# Fitting a nanobody to an arrestin-like protein

The target is an arrestin-like N-terminal domain-containing protein from Thermoplasmata.

Target sequence: MGLFGAQKIVLNLERYDYKPGDTIKGTVTLQLKKPINARRLEVGLIGRKIQQQSGIRVGMSSSPYKSGYQKTTEYRTIYDFRIPLGVEQEYLAGLFPFKIKIPTTILQGEVLPEGGVAADVNVPKALGGVPSRIEWMIVARLDVPLKLDVSASQKIALS

Starting nanobody sequence: QVQLQESGGGLVQAGGSLRLSCAASGSTSDIDAMGWYRQAPGKEREQVAGITDSGTKFYADSVKGRFTISRDNDTVYLQMNSLKPEDTAVYYCAAMFNYFSSAEGNKTYWGQGTQVTVSS

In silico complex, binder last:
């Protein structure tokens, strides 16, 4: 159970550790305080590559006051597969089961260049890049026009 | 294809009880969830209760503590206790199927509905 009152959409998974080829099974539960008109309810498997560029002498950091160690974090979506759970309608409350099949090839994705071009302009190569990692998550989202979306996410392990 | 047949509706006085049944027939082996929706005159259809194939249950706040959903094979039941006039609606059984990879997403099949009327 997460924070009371802060959750308007609840995402539950049967488990949190997966391998390529597995099926992710879970539910999205809505318990809104007031009805919301939304274009759809969706759930998706999202993979983001996270790379931190570290440097002692400051690269493209926005801070002018530093001396010593700095980090610049880059995020890149490398996998984004979403399915609709509900069409355009007024949403208030409901239970929405889902299944998402993880492709057997999902971990054979592209390797992105370390450090990125813009982040490396002023950073010495002798400092090297920090190893990149992929953060995997399930995201449920109520797509609300002209407003912040109502969403929930859950990290998963995929190895 | 799935066909859903509701039964158990009717007229009841406030404070009373009714038990709805919904029998699913046809290609039922892959039903991922079943549930009950209701629609009152002039209002949108709303889900009031649901149950997954793993037994996870859902209740809307408006009925929590008064309604109980249960399932026996391909039949789902809704026990409705302490009924109020605002529970008056057509109640629809629904069966949901998940599809893995298509833009179709969930597929929902509906029954024809059964009237519940709660008098003051």

All structures and outcomes here are computed predictions, not measurements.

## The patch around target Pro97

The first mutant, D32F, is predicted to reduce binding relative to the starting design, our initial reference. In the binder's CDR1, Asp32 rests against target Pro97 and forms a salt bridge with target Lys99. Phenylalanine covers target Pro97, Phe98 and Lys99 but cannot pair with the charge, and binder Tyr59 and Asn98 lose hydrogen bonds too. The added bulk apparently fails to repay those losses.

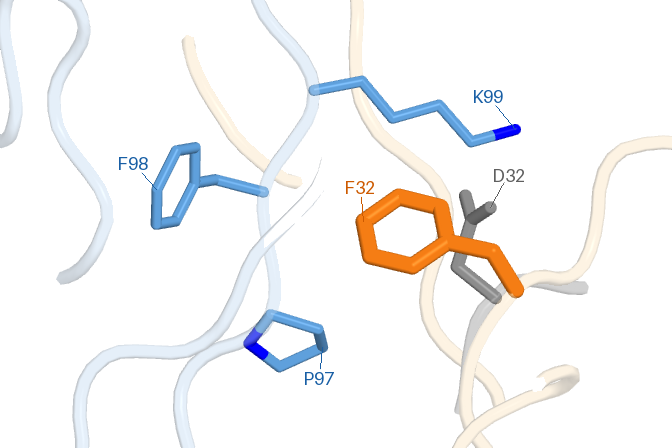
D32F beside target Pro97, Phe98 and Lys99, with the old side chain in gray, the new one in orange and target residues in blue. Only one of the repeated predictions is pictured each time, with dashes for its possible hydrogen bonds; a bond that most other predictions lack is treated as absent in the text.

N98A in the binder's CDR3: predicted binding goes up. Asparagine hydrogen-bonds to the backbone of target Pro97; alanine gives up that bond yet still sits against target Pro97, Phe98 and Lys99. A small nonpolar group may fit this spot more easily than an amide that must shed water. This mutant becomes the reference.

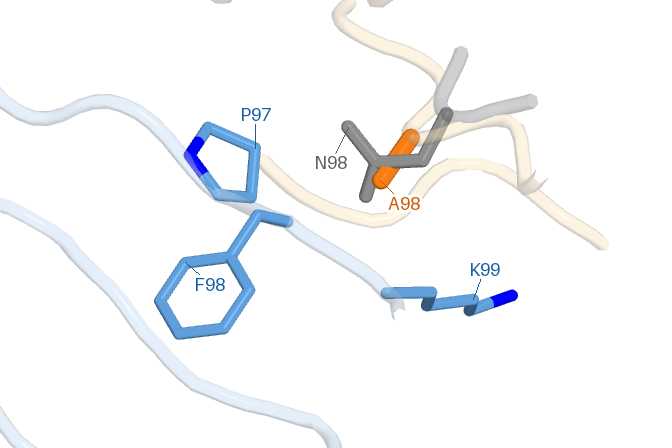
N98A beside target Pro97, Phe98 and Lys99.

## Along CDR2

K57T seems to leave predicted affinity intact. Neither lysine nor threonine at this binder position keeps a consistent contact with the target, so there is little to gain or lose. The reference keeps Lys57.

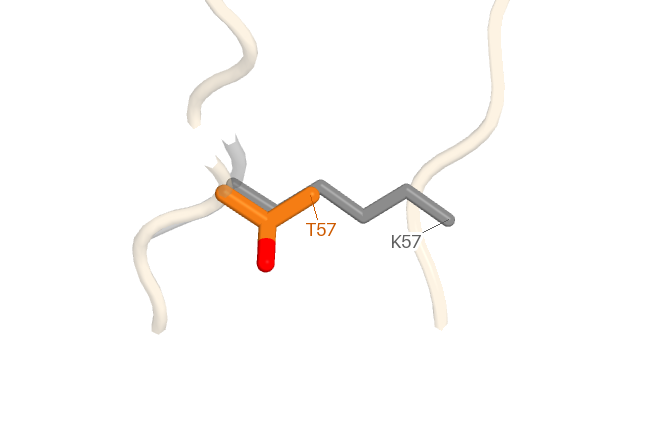
K57T, with no target residue near enough to draw.

Modelled engagement of the target by the T56V mutant stays about the same. Binder Thr56 has no stable partner, and the similarly sized valine only grazes target Leu95, probably too lightly to matter. The change is not kept.

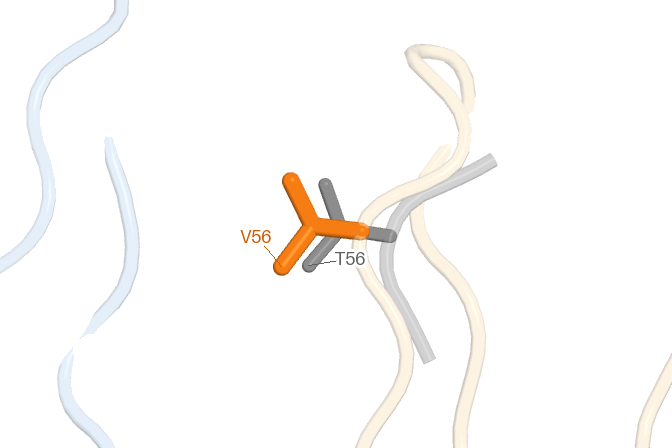
T56V, with no target residue within drawing range.

## CDR3 and the neighboring loops

If I had to sum up the prediction for A98Q with S101Y, it would be "much worse." Binder Gln98 gains a hydrogen bond to the backbone of target Lys99 but loses alanine's contact with target Pro97. Binder position 101 merely trades a faint contact with target Ile83 for one with Lys101. A poor fit for the longer glutamine is plausible, though the two changes cannot be separated.

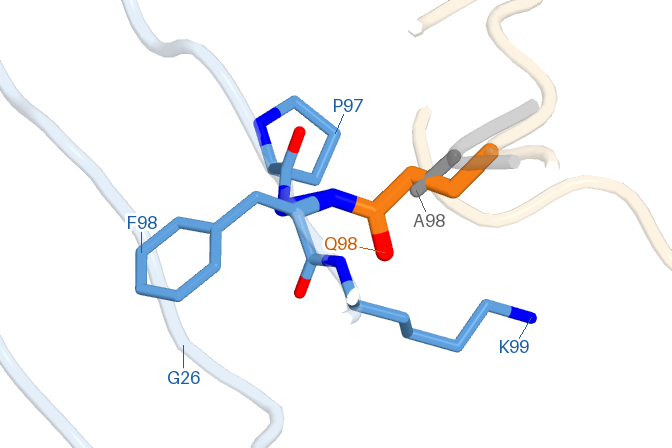
A98Q among target Gly26, Pro97, Phe98 and Lys99.

What Y99N with G105S does to predicted binding is essentially nothing. Binder position 99 skims target Ile83 and Lys99 with either side chain. Binder Ser105 extends glycine's light touch on target Pro84 along to Val87, without settling firmly anywhere. Neither change carries forward.

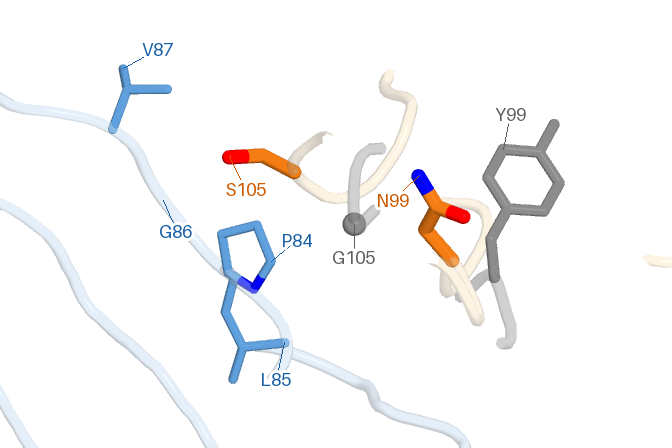
G105S and Y99N, with target Pro84, Leu85, Gly86 and Val87.

D32H with N106Q on the binder: computed binding falls far below the reference. There, binder Asp32 forms salt bridges with both Lys25 and Lys99 of the target. Mostly uncharged histidine loses both, although it lies against target Lys25, Pro97 and Phe98 and hydrogen-bonds to the Gly26 backbone. Binder Gln106 drops asparagine's hydrogen bond to the target Pro97 backbone, and binder Asp61 lets go of target Gln31. Either change could be responsible.

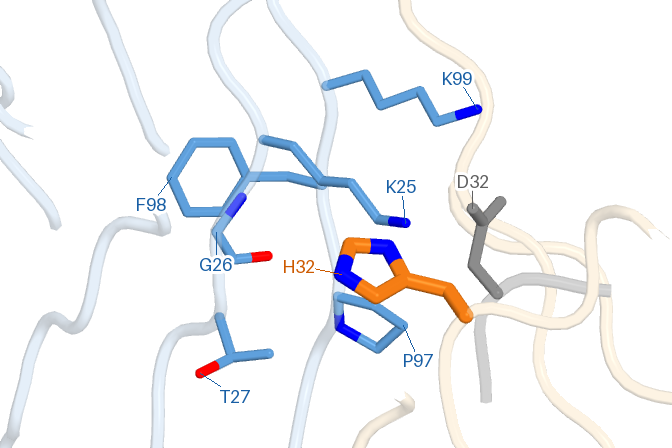
D32H among target Lys25, Gly26, Thr27 and Pro97 through Lys99.

Y59R with A98E seems to diminish predicted affinity sharply. In the binder's CDR2, Arg59 preserves tyrosine's backbone hydrogen bond to target Gln31. Binder Glu98 keeps alanine's contacts and adds a hydrogen bond to the target Lys99 backbone. The contacts do not explain the drop, though partly burying a charged glutamate could be costly.

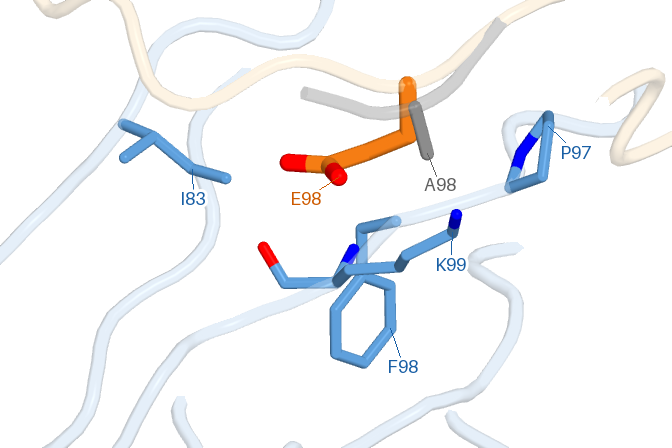
A98E near target Ile83, Pro97, Phe98 and Lys99.

With D32N and S102V, modelled engagement of the target wanes steeply. This mutant cannot be placed reliably on the target, so its contacts are unknown. Asparagine lacks the charge that binder Asp32 offers target Lys25 and Lys99, whereas binder Ser102 only brushes target Arg82 through Pro84 in the reference. The missing charge is the likelier cause, but it is not tested alone.

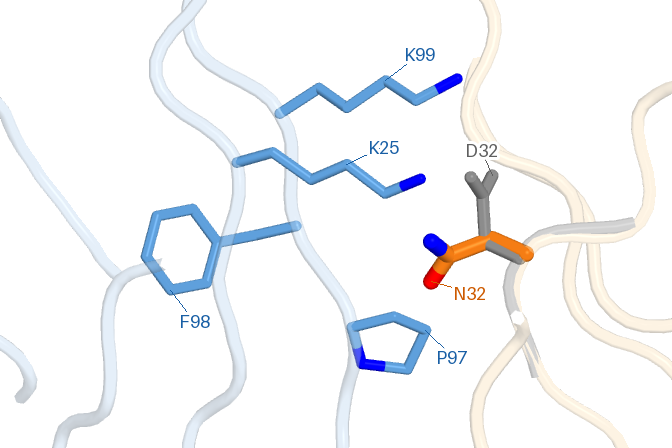
D32N laid onto the reference's pose, beside target Lys25, Pro97, Phe98 and Lys99.

In brief, the prediction for F58I with G105H is "far worse." The ring of binder Phe58 spans target Thr29, Ala93, Gly94 and Leu95, while isoleucine reaches only Thr29 and Leu95. Binder His105 does settle against target Pro84 and Val87, but binder Asp61 again loses target Gln31. A broad, flat ring may suit this patch better than a branched chain, though the histidine could also contribute to the loss.

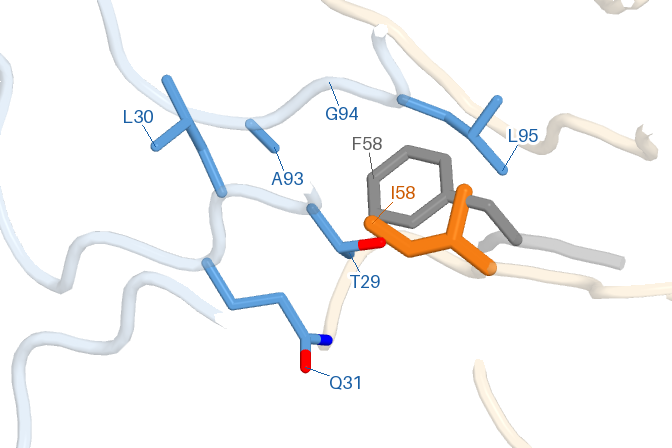
F58I facing target Thr29 through Gln31 and Ala93 through Leu95.

What T52S with F100Y does to predicted binding is improve it. In the binder's CDR2, Ser52 loosens threonine's contact with target Leu95 and lightly meets target Thr27. In CDR3, Tyr100 stays against target Lys99 and Lys101 but loses phenylalanine's contacts with target Thr23 and Ile100. These thinner contacts do not explain the gain, and neither change can be credited alone. Both enter the new reference, alongside N98A.

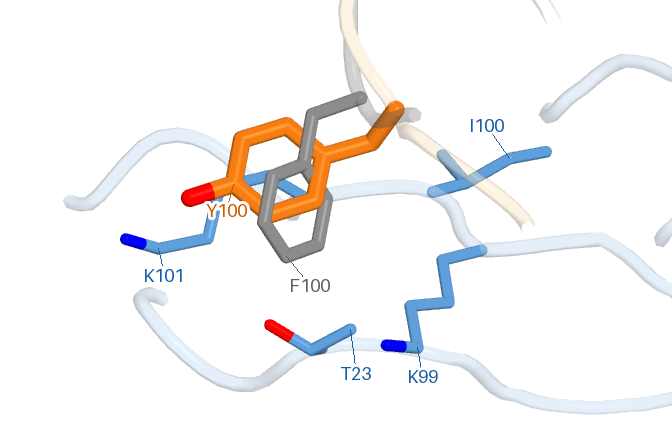
F100Y beside target Thr23, Lys99, Ile100 and Lys101.

## Target Leu95 and the lysines

G50R with Y59H in the binder's CDR2: predicted binding is down heavily. Gly50 hardly reaches target Leu95, whereas arginine presses against it and hydrogen-bonds to its backbone. Meanwhile binder His59 loses the backbone hydrogen bond to target Gln31. That loss, or the strain of fitting arginine where there was no side chain, may outweigh the new contact.

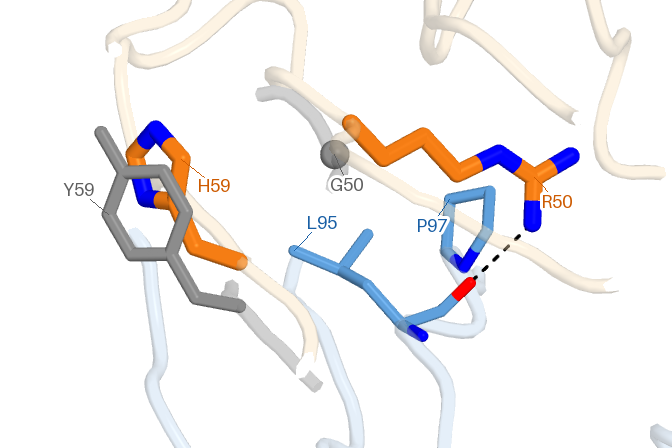
G50R and Y59H, with target Leu95 and Pro97.

D53S with Y100V appears to leave computed affinity where it is. Binder Asp53 pairs with target Lys25 but also lies near the negative target Glu14, so serine removes an attraction and a repulsion that may cancel. Binder Val100 retains tyrosine's contacts with target Lys99 and Lys101. Binder Asp32 also loses its bridge to target Lys25, suggesting that this pairing is dispensable. The reference stands.

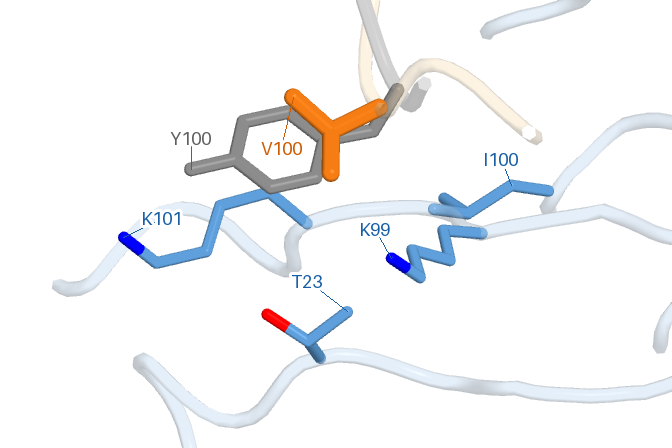
Y100V beside target Thr23, Lys99, Ile100 and Lys101.

## The target strands carrying Pro84 and Pro97

Predicted engagement by the S102A mutant persists about unchanged. Binder Ser102 just reaches target Pro84, and alanine makes only glancing contact with target Phe81 through Pro84. The hydroxyl seems to matter little, and the reference keeps serine.

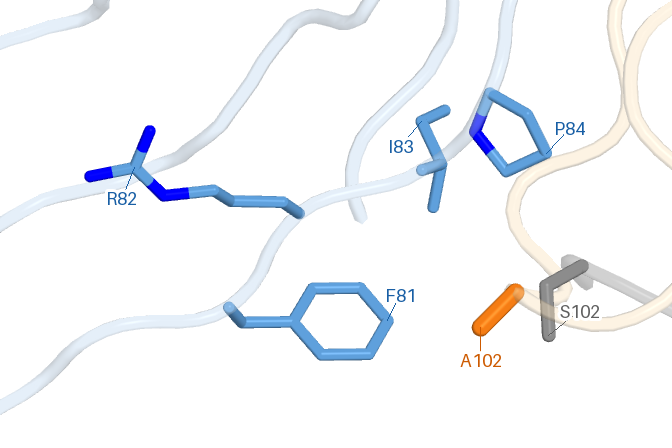
S102A alongside target Phe81, Arg82, Ile83 and Pro84.

My short summary of D32W is "much worse" for predicted binding. Tryptophan lies across target Lys25, Pro97 and Lys99 and hydrogen-bonds to the Phe98 backbone. However, the salt bridges of binder Asp32 disappear, as does the one between binder Asp53 and target Lys25. Together with D32F, this single change suggests that the site prefers a small acid to a large aromatic surface.

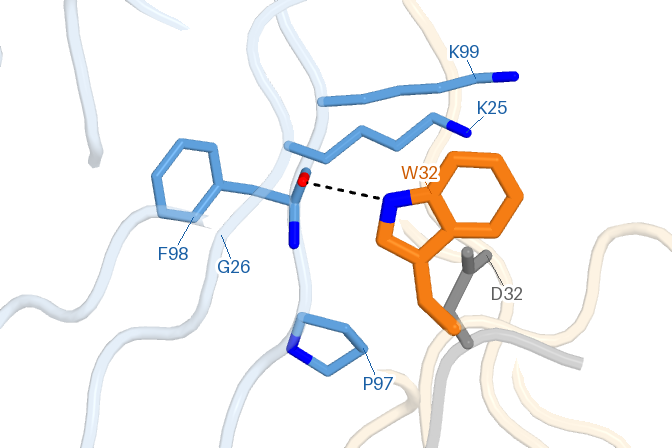
D32W among target Lys25, Gly26, Pro97, Phe98 and Lys99.

K57T with N106L is expected to improve binding over the reference. Binder position 57 only grazes target Leu95, before and after. Binder Leu106 exchanges asparagine's hydrogen bond to the target Pro97 backbone for nonpolar contact with target Leu85, Phe96 and Pro97. Elsewhere, binder Thr56 meets target Leu95, binder Ser102 meets target Phe81, and the backbones of binder Gly105 and target Pro84 form a hydrogen bond, though binder Asp32 loses its bridge to target Lys25.

Since K57T alone is neutral in an earlier reference, the gain probably comes from leucine covering this hydrophobic patch. Both changes are kept.

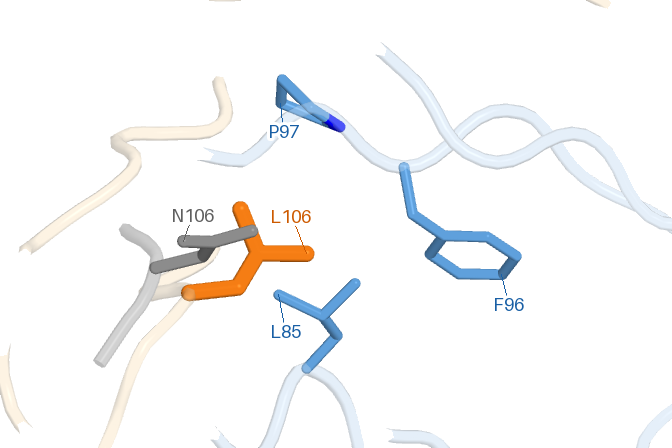
N106L beside target Leu85, Phe96 and Pro97.

## The whole interface

The best design combines T52S, K57T, N98A, F100Y and N106L. It is predicted to bind far better than the start, and its interface is modelled with confidence.

Final nanobody sequence: QVQLQESGGGLVQAGGSLRLSCAASGSTSDIDAMGWYRQAPGKEREQVAGISDSGTTFYADSVKGRFTISRDNDTVYLQMNSLKPEDTAVYYCAAMFAYYSSAEGLKTYWGQGTQVTVSS

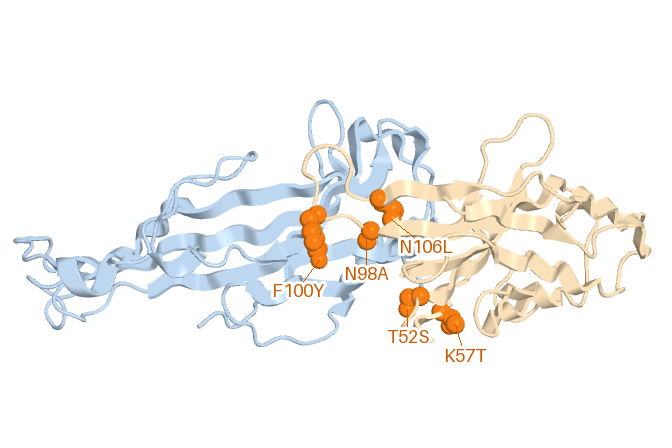
The final complex, with the target in pale blue, the binder in pale orange and side chains that differ from the start as orange spheres.

The predictions favor a binder that covers the target's strands with well-fitted nonpolar groups while keeping Asp32 paired with target Lys99. They favor a small alanine at binder position 98, against target Pro97 through Lys99, and a hydrophobic leucine at 106, against target Leu85, Phe96 and Pro97.

More tentatively, because the evidence comes from paired changes, they favor keeping the binder's aromatic Phe58 and tiny Gly50 near target Leu95, and its Tyr59 by target Gln31. Binder Tyr100, which arrives with Ser52, lies along target Lys99 through Lys101 and hydrogen-bonds to target Thr23 in the final design, though valine is tolerated there alongside D53S.

The predictions argue against replacing the acid at binder position 32 and, less directly, against long polar side chains at 98. An extra hydrogen bond to the target's backbone is a poor guide by itself: several mutants gain one and fare much worse, while the favored Ala98 and Leu106 each give one up.